# Fitting a minibinder to a Leifsonia effector protein

The surface this binder covers is mostly helical, with a band of aromatic and aliphatic side chains bordered by charged ones. It belongs to a SMODS and SLOG-associating 2TM effector domain-containing protein from Leifsonia, and the sequence shown may be just one domain.

Target: MEMDYPGMLTTVIGSTFAASVGAYLSARFGSRQRERAEANELRRSTANLLIERLADLKALLRSAEHTRDVSVWRATIEATYDAFDDARHRLPPRLRHVKRSLRYAIGEATALSFVDHWRSGDDDSDGMADYNYRWTTYAIDFVDVVTDSIRRWRDSDARVADKVKVPDFDAWLRETERYVPGGSATDRK

The starting binder has 89 residues, arranged as an opening loop and two main helices: MRRRRNALFDLRNPDLSDEEVLEDVDFIVKFLIEIVKMRKDDVEELKNDEDADDEEVESEIRLYRRFLRRAKKVLKILAKIVERIERRR

A model of the two together, with the target as the first chain:
Amino acid sequence: MEMDYPGMLTTVIGSTFAASVGAYLSARFGSRQRERAEANELRRSTANLLIERLADLKALLRSAEHTRDVSVWRATIEATYDAFDDARHRLPPRLRHVKRSLRYAIGEATALSFVDHWRSGDDDSDGMADYNYRWTTYAIDFVDVVTDSIRRWRDSDARVADKVKVPDFDAWLRETERYVPGGSATDRK
Amino acid sequence: MRRRRNALFDLRNPDLSDEEVLEDVDFIVKFLIEIVKMRKDDVEELKNDEDADDEEVESEIRLYRRFLRRAKKVLKILAKIVERIERRR
Repeated sequence: MEMDYPGMLTTVIGSTFAASVGAYLSARFGSRQRERAEANELRRSTANLLIERLADLKALLRSAEHTRDVSVWRATIEATYDAFDDARHRLPPRLRHVKRSLRYAIGEATALSFVDHWRSGDDDSDGMADYNYRWTTYAIDFVDVVTDSIRRWRDSDARVADKVKVPDFDAWLRETERYVPGGSATDRK
Repeated sequence: MRRRRNALFDLRNPDLSDEEVLEDVDFIVKFLIEIVKMRKDDVEELKNDEDADDEEVESEIRLYRRFLRRAKKVLKILAKIVERIERRR
């Protein structure tokens, strides 16, 4: 049984080229799948940390017995802000404002609620009325809205995860017809 | 529910003693000071961030100044509360 050397050589070369092309394509597809899986895992672990920090912040906002220690407040707020800073470049563009929005919500809604009569029309002379409870409630509700958006980002398909968004706190107050402090409404710009 | 339901700010509650009110005032002052420090540090970091958009920097500075103005109003209200308590003694 005698084999044709030119035919064998042509067959071997052709077979080697096809195998090399197939190996290249397989490696390229496998590498792309691995990169996608790693990016999805990073997104999920990042989101889970942010959700945990937001849960700690919400618990602090809800607990009167634990609110009298300024060092606990500082540590909880700083841990939340640091987590969002560390995650900033991994967040969808429409979620990158969240640290700023939380800072606004906490500062304006929880710490400054004594000036709650701003544009409210209330006749409360010292600004300590039931309105103060609404601002604290608004901060808690906004933390929940942010948490829900981070969950959607975590659970979204990779193709649409970057489209997840949340309004900033001031826009959220307007969109949900909650009170917006008057007089200086345009100062936010 | 306790008379202090998630509300550090219910200083008009008639069930609060003058001492409880002053305790709440002390916390609010300390809390505002810490928030001011944190906001100031954040603004300074943003000013030095070469990747920050100029409009974002301007917005953050404006929000910081508004926060300071409002914190000053809160401190004035708290001072009136302390003064009323001191007059009762």

Nothing here is measured in a lab: both the structures and the verdicts on mutations come from a prediction model. Every mutation is in the binder, and each design is compared with the baseline, the best design up to that point.

## 1. Positions 9 and 67

Phe9, in the loop, rests on the target's Phe114, and Phe67, in the second helix, lies against its Gly107. What happens with leucine in place of Phe9 and tryptophan in place of Phe67?

The design ranks lower, and the model cannot place it with confidence. Leucine gives up an aromatic pairing, while tryptophan may be too bulky to lie so near the target's backbone. Either could be responsible.

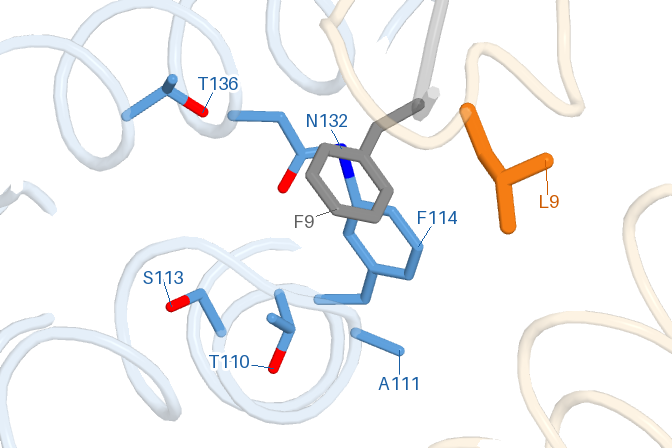
Leucine in place of Phe9 near the target's Phe114 and Thr110, with the old side chain gray, the new one orange and target residues blue. These views use one predicted model apiece and draw its polar contacts as dashes; some don't hold up in repeat predictions, and the text doesn't count them.

## 2. Positions 38 and 56

Met38, in the first helix, lies across the target's Ile77, Glu78 and Tyr81, and Glu56 forms a salt bridge with its Arg88. How does the binder fare with glutamate in place of Met38 and alanine in place of Glu56?

By the model, it is less likely to bind, and no reliable pose emerges. Putting an acid beside the target's Glu78 and removing a salt bridge are both plausible costs.

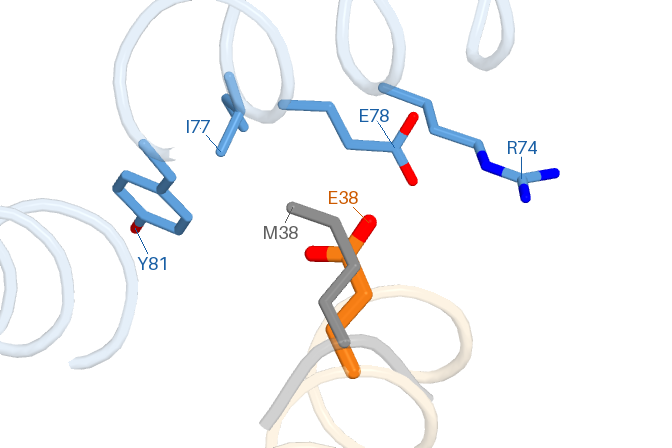
Glutamate in place of Met38, laid onto the baseline's pose near the target's Ile77, Glu78 and Tyr81.

## 3. Positions 38 and 67

Met38 covers the target's Ile77 and its neighbours, and Phe67 meets its Gly107. What about asparagine in place of Met38 and tyrosine in place of Phe67?

This design ranks lower, with an uncertain placement. Asparagine is probably too short and polar to stand in for methionine, and tyrosine's hydroxyl may lack room or a partner.

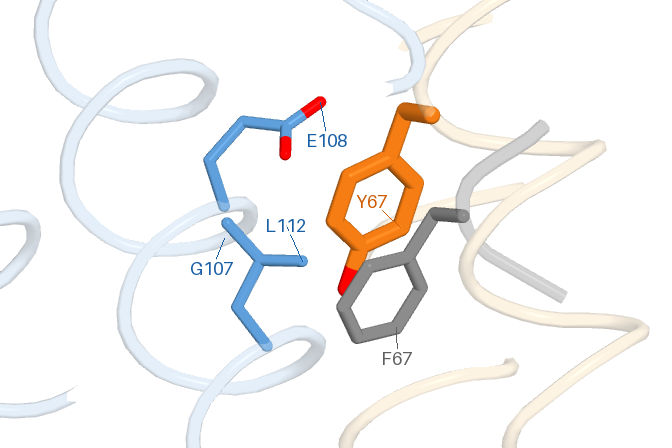
Tyrosine in place of Phe67, with the target's Gly107, Glu108 and Leu112.

## 4. Positions 4 and 7

In the loop, Arg4 has no lasting contact and Ala7 only grazes the target's Tyr133. What follows from glycine in place of Arg4 and valine in place of Ala7?

The ranking is about the same, so the baseline stays. Gly4 finds no partner and Val7 still grazes Tyr133, suggesting that neither position contributes much here. Binder Arg66 loses its salt bridge to target Glu108 at no evident cost.

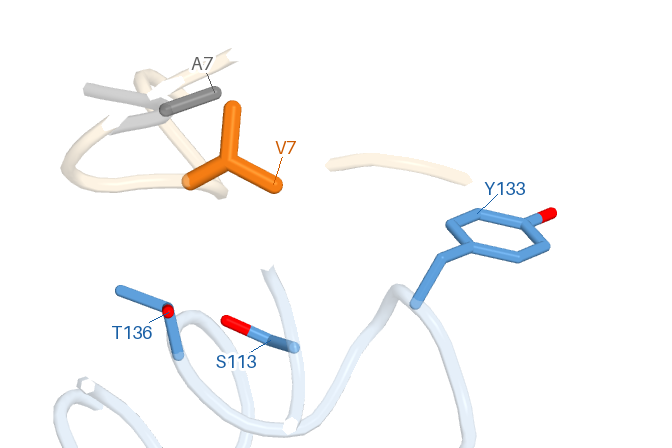
Valine in place of Ala7, near the target's Tyr133 and Thr136.

## 5. Positions 73 and 77

On the binder's second helix, Lys73 has no steady partner and Ile77 touches the target's Met128. What is the effect of glutamine in place of Lys73 and asparagine in place of Ile77?

The design is about as likely to bind, by the model, and is not kept. Gln73 stays free while Asn77 settles against the target's Trp118, so one contact may simply replace another.

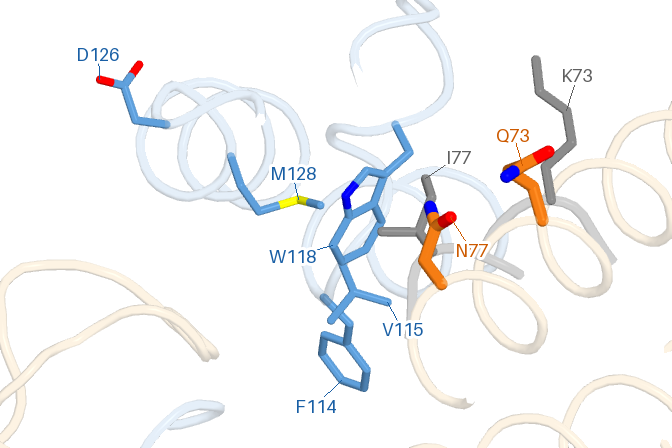
Asparagine in place of Ile77 and glutamine in place of Lys73, near the target's Trp118 and Met128.

## 6. Positions 32 and 38

Leu32 brushes the target's Ala111, and Met38 sits on its Ile77, Glu78 and Tyr81. Where do serine in place of Leu32 and lysine in place of Met38 leave the design?

It ranks lower and has no dependable pose. Acidic, neutral polar and basic replacements for Met38 have now all fared poorly. Each had a companion mutation, but the pattern suggests a need for a nonpolar side chain.

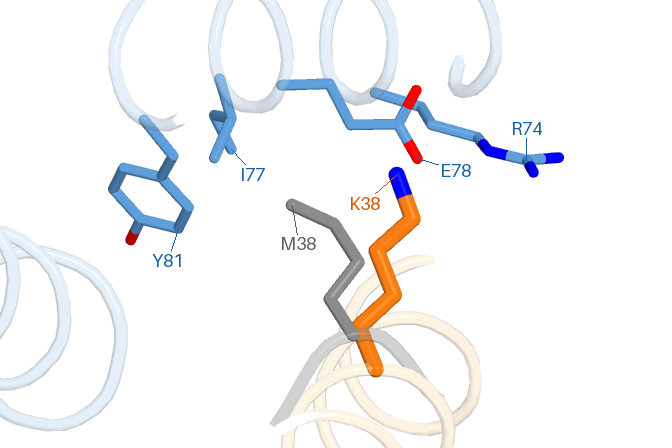
Lysine in place of Met38, laid onto the baseline's pose near the target's Arg74, Ile77 and Glu78.

## 7. Positions 60 and 63

Glu60 forms salt bridges with the target's Arg100 and Arg103, while Leu63 makes no regular contact. What comes of aspartate in place of Glu60 and glutamate in place of Leu63?

The model finds this design more likely to bind, and it becomes the baseline. The pose shifts, with Asp60 keeping the bridge to Arg103 and Glu63 just reaching Arg100. A second acid probably suits this basic patch, enough to offset the contacts lost with the target's Tyr81 and Tyr104.

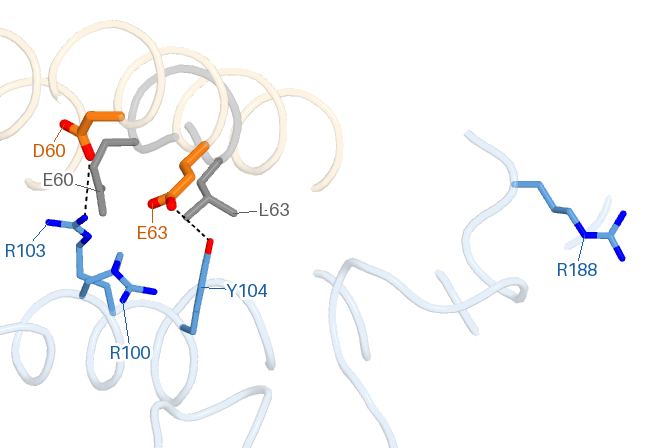
Aspartate in place of Glu60 and glutamate in place of Leu63, with the target's Arg100, Arg103 and Tyr104.

## 8. Positions 5 and 12

Arg5 has no settled contact, and Arg12 leans on the target's Met128. How does the loop respond to isoleucine in place of Arg5 and glycine in place of Arg12?

The design ranks lower. In an altered pose, Ile5 skims the target's Thr137 and the Gly12 backbone hydrogen-bonds to its His117. Glycine may loosen the loop, but the contacts give no clear cause.

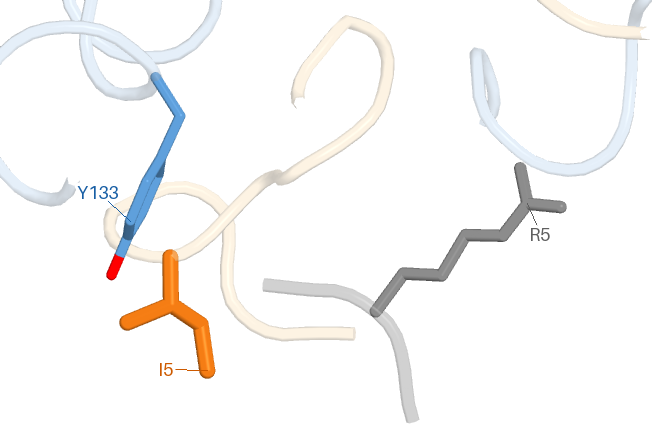
Isoleucine in place of Arg5 near the target's Tyr133, with the old binder laid onto the new pose.

## 9. Positions 60 and 73

Asp60 pairs with the target's Arg103, and Lys73 now touches its Val115. What happens with glutamate in place of Asp60 and glutamine in place of Lys73?

The binder moves, and the model rates it less likely to bind. Glu60 keeps the salt bridge, but Gln73 loses Val115. Design 5 tolerated glutamine when this position had no contact to lose, so either that loss or the longer acid could matter now.

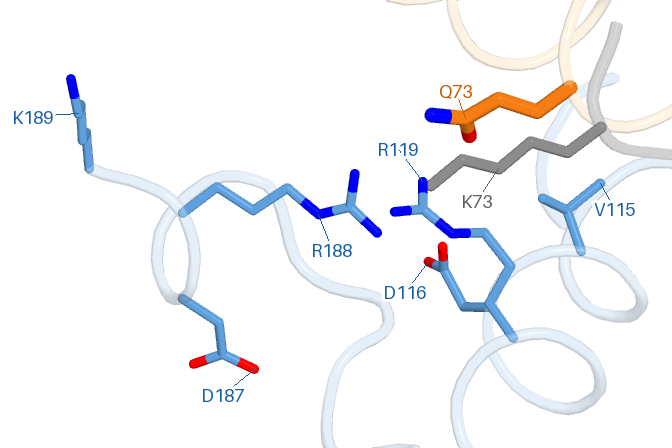
Glutamine in place of Lys73, near the target's Val115, Asp116 and Arg119.

## 10. Positions 12 and 69

Arg12 lies against the target's Met128, whereas Arg69 has no steady partner. What about glutamate in place of Arg12 and leucine in place of Arg69?

A lower ranking follows. The pose changes and neither new residue holds a contact. An acid at position 12 may be unwelcome near the target's Asp126, though the leucine could also contribute.

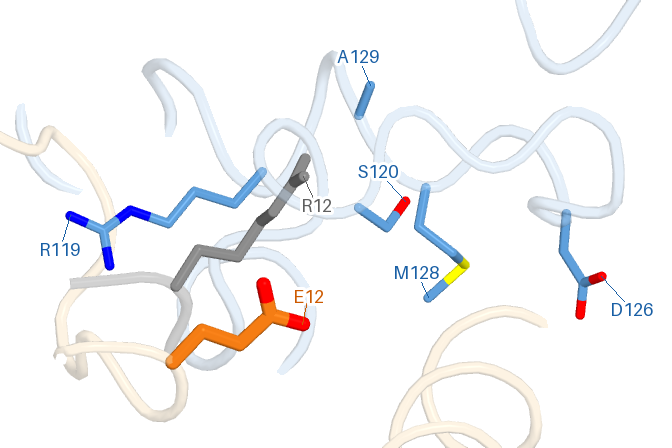
Glutamate in place of Arg12, with the target's Arg119, Asp126 and Met128.

## 11. Positions 70 and 84

Arg70 and Arg84 form salt bridges with the target's Glu108 and Asp126, respectively. How does a design with tryptophan in place of Arg70 and glutamine in place of Arg84 compare?

It is less likely to bind, by the model. The binder shifts, Trp70 lies on the target's Leu112 and Thr186, and Gln84 is unpaired. The new packing apparently does not repay the loss of both bridges.

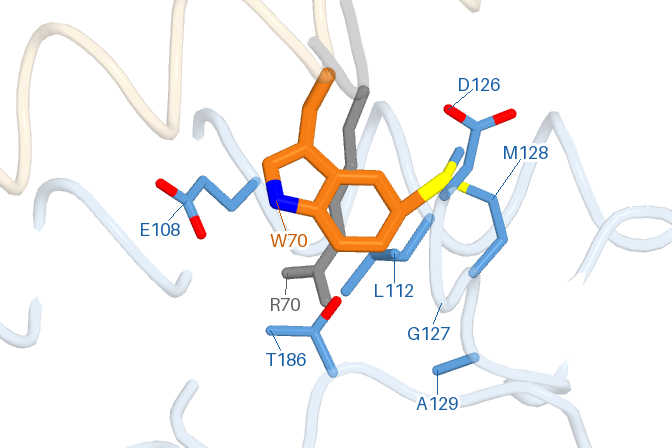
Tryptophan in place of Arg70, near the target's Glu108, Leu112 and Thr186.

## 12. Positions 11 and 84

Leu11 sits against the target's Phe114, and Arg84 pairs with its Asp126. What results from glutamine in place of Leu11 and glutamine in place of Arg84?

The design ranks far lower. In a shifted pose, Gln11 loses its contact and Gln84 only grazes the target's Asp124 and Ser125. Design 11 shares Gln84 and falls less, which hints that the loop's hydrophobic contact matters.

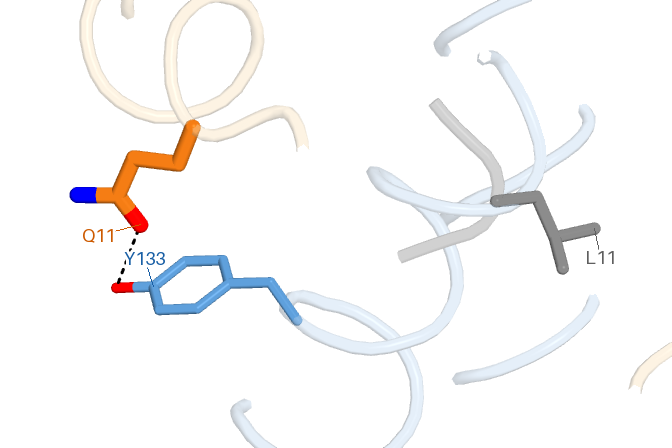
Glutamine in place of Leu11 near the target's Tyr133, with the old binder laid onto the new pose.

## 13. Positions 34 and 69

Glu34 touches the target's Val70 and forms a salt bridge with its Arg74, while Arg69 is unengaged. What do lysine in place of Glu34 and glutamine in place of Arg69 do?

The model judges the design far less likely to bind and cannot settle on a pose. The likelier cause is Lys34, which would turn attraction to Arg74 into repulsion.

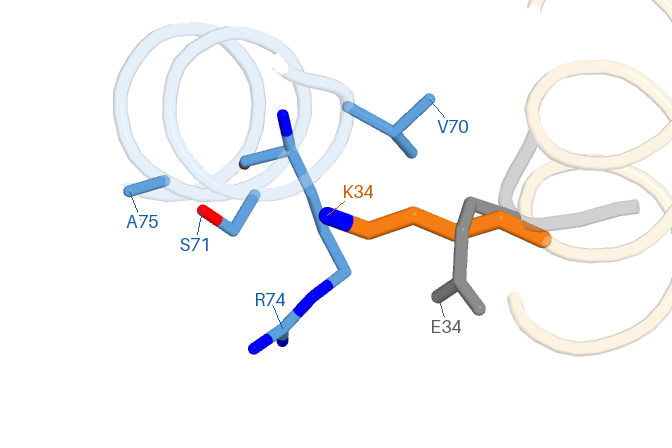
Lysine in place of Glu34, laid onto the baseline's pose beside the target's Val70 and Arg74.

## 14. Positions 28 and 31

Ile28 contacts the target's Phe114, and Phe31 lies on its Trp73 and Ile77. What is the effect of asparagine in place of Ile28 and leucine in place of Phe31?

The design ranks higher and takes over as the baseline. The binder shifts, with Leu31 still on Trp73 and Asn28 brushing the target's Arg68. A smaller hydrophobic side chain at position 31 may let the helix seat better, although the mutations cannot be judged separately.

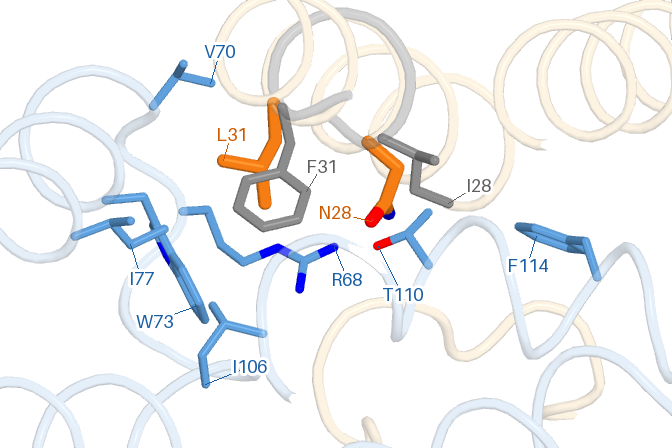
Leucine in place of Phe31 and asparagine in place of Ile28, with the target's Arg68, Trp73, Ile77 and Phe114.

## 15. Positions 8 and 63

Leu8 rests on the target's Trp73. Glu63 now bridges to the target's Arg100 and touches its Tyr104. What happens with phenylalanine in place of Leu8 and proline in place of Glu63?

The ranking holds roughly level, and the baseline is unchanged. Phe8 reaches the target's Thr110 as well as Trp73, while Pro63 keeps only a faint contact with Tyr104. Extra loop packing may balance the lost bridge.

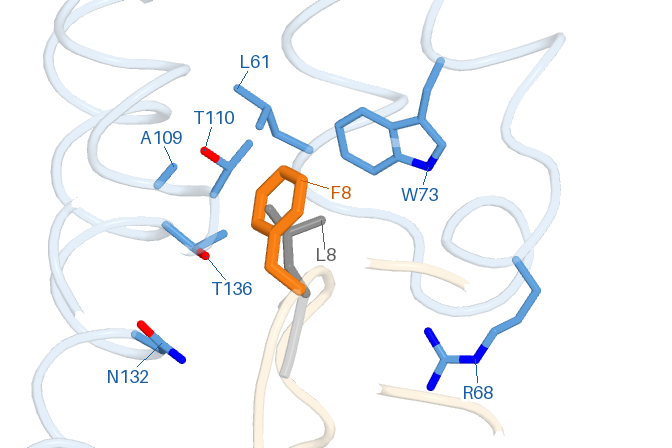
Phenylalanine in place of Leu8, near the target's Leu61, Trp73 and Thr110.

## 16. Positions 27 and 67

Phe27 nestles among the target's Arg68, Val70 and Trp73, and Phe67 now meets its Ala111. How do glutamate in place of Phe27 and histidine in place of Phe67 fare?

The design ranks far lower, and its position on the target is unresolved. Both mutations make nonpolar contacts polar, and the nearby Arg68 seems unable to compensate.

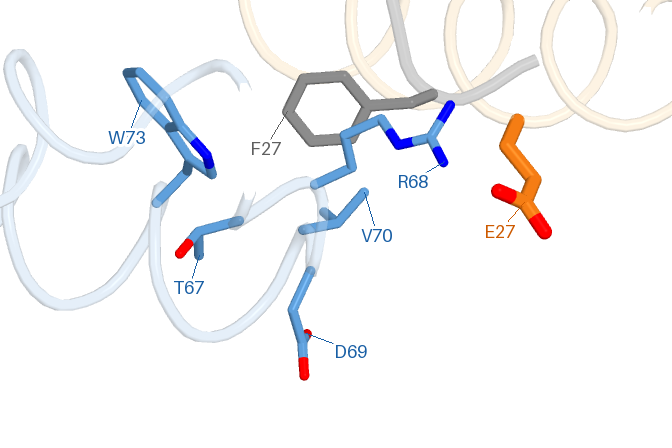
Glutamate in place of Phe27, with the target's Arg68, Val70 and Trp73.

## 17. Positions 12 and 70

Arg12 now touches the target's Asp126. Arg70 pairs with the target's Glu108 and lies on its Leu112 and Val115. What follows from serine in place of Arg12 and lysine in place of Arg70?

By the model, this design is more likely to bind, and it is the new baseline. Ser12 has no steady contact and Lys70 keeps only Leu112, so these losses do not explain the gain. The loop may sit better, since binder Arg4 and Asn6 now reach the target's Glu65 and Arg62, respectively.

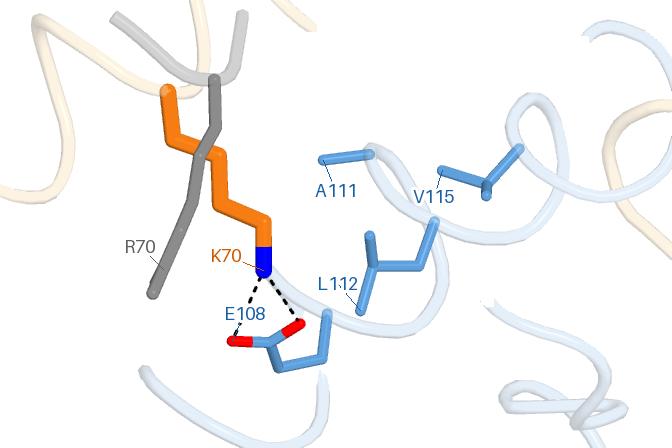
Lysine in place of Arg70, near the target's Glu108, Leu112 and Val115.

## 18. Positions 30 and 84

Lys30 lies against the target's Val70, and Arg84 now just skims its Asp122. What comes of glutamate in place of Lys30 and lysine in place of Arg84?

The design ranks lower and is set aside. Glu30 keeps Val70, Lys84 has no partner, and binder Asn6 loses the target's Glu65. These small changes leave the cause unclear.

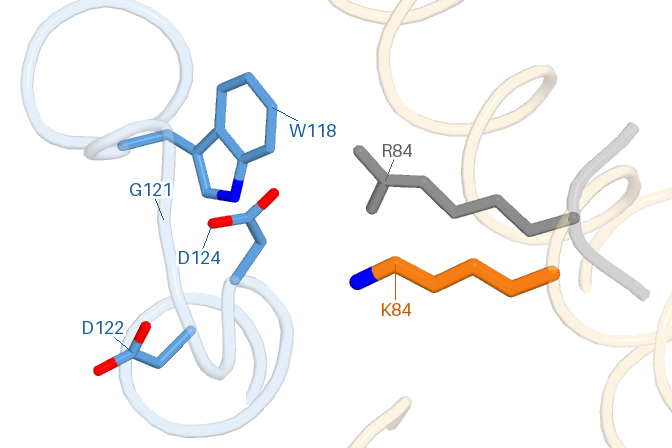
Lysine in place of Arg84, near the target's Trp118, Asp122 and Asp124.

## What the predictions favor

Design 17 is the best overall, ranking far above the start with a confidently predicted interface. It carries Ser12, Asn28, Leu31, Asp60, Glu63 and Lys70.

Final sequence: MRRRRNALFDLSNPDLSDEEVLEDVDFNVKLLIEIVKMRKDDVEELKNDEDADDEEVESDIREYRRFLRKAKKVLKILAKIVERIERRR

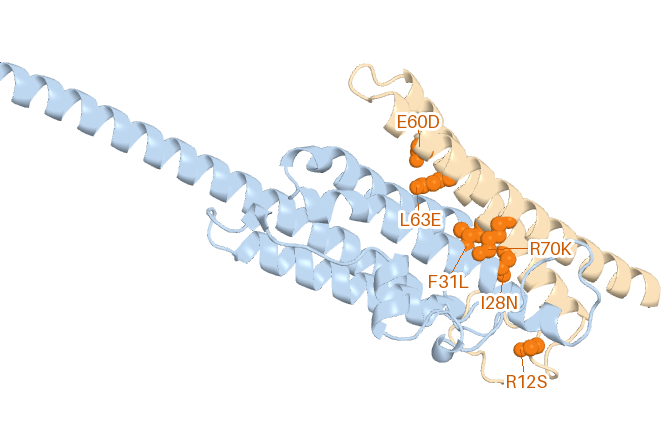
The final complex, with the target pale blue, the binder pale orange and the side chains that differ from the start as orange spheres.

Because the mutations came in pairs, the lessons for single positions are inferences. The predictions favor nonpolar side chains over the target's Val70, Trp73 and Ile77, supplied by binder Leu8, Phe27, Leu31, Ile35 and Met38. More bulk is not always better, as leucine serves at position 31. They also favor keeping the binder's Leu11 and Phe67, though neither is among the final design's main contacts.

Around this core, the model prefers acids facing the target's basic residues: Asp24 with Arg68, Glu34 with Arg74, Asp42 with Lys99 and Arg103, Glu56 with Arg88, Asp60 with Arg103, and Glu63 with Arg100. Along the second helix, binder Lys70 rests on the target's Leu112, Val74 on its Ala111 and Met128, and Ile77 on its Phe114 and Trp118, though asparagine was tolerated at 77 in an earlier pose.

The predictions argue against polar replacements at binder positions 11, 27 and 38, a positive charge at 34, and larger or more polar rings at 67.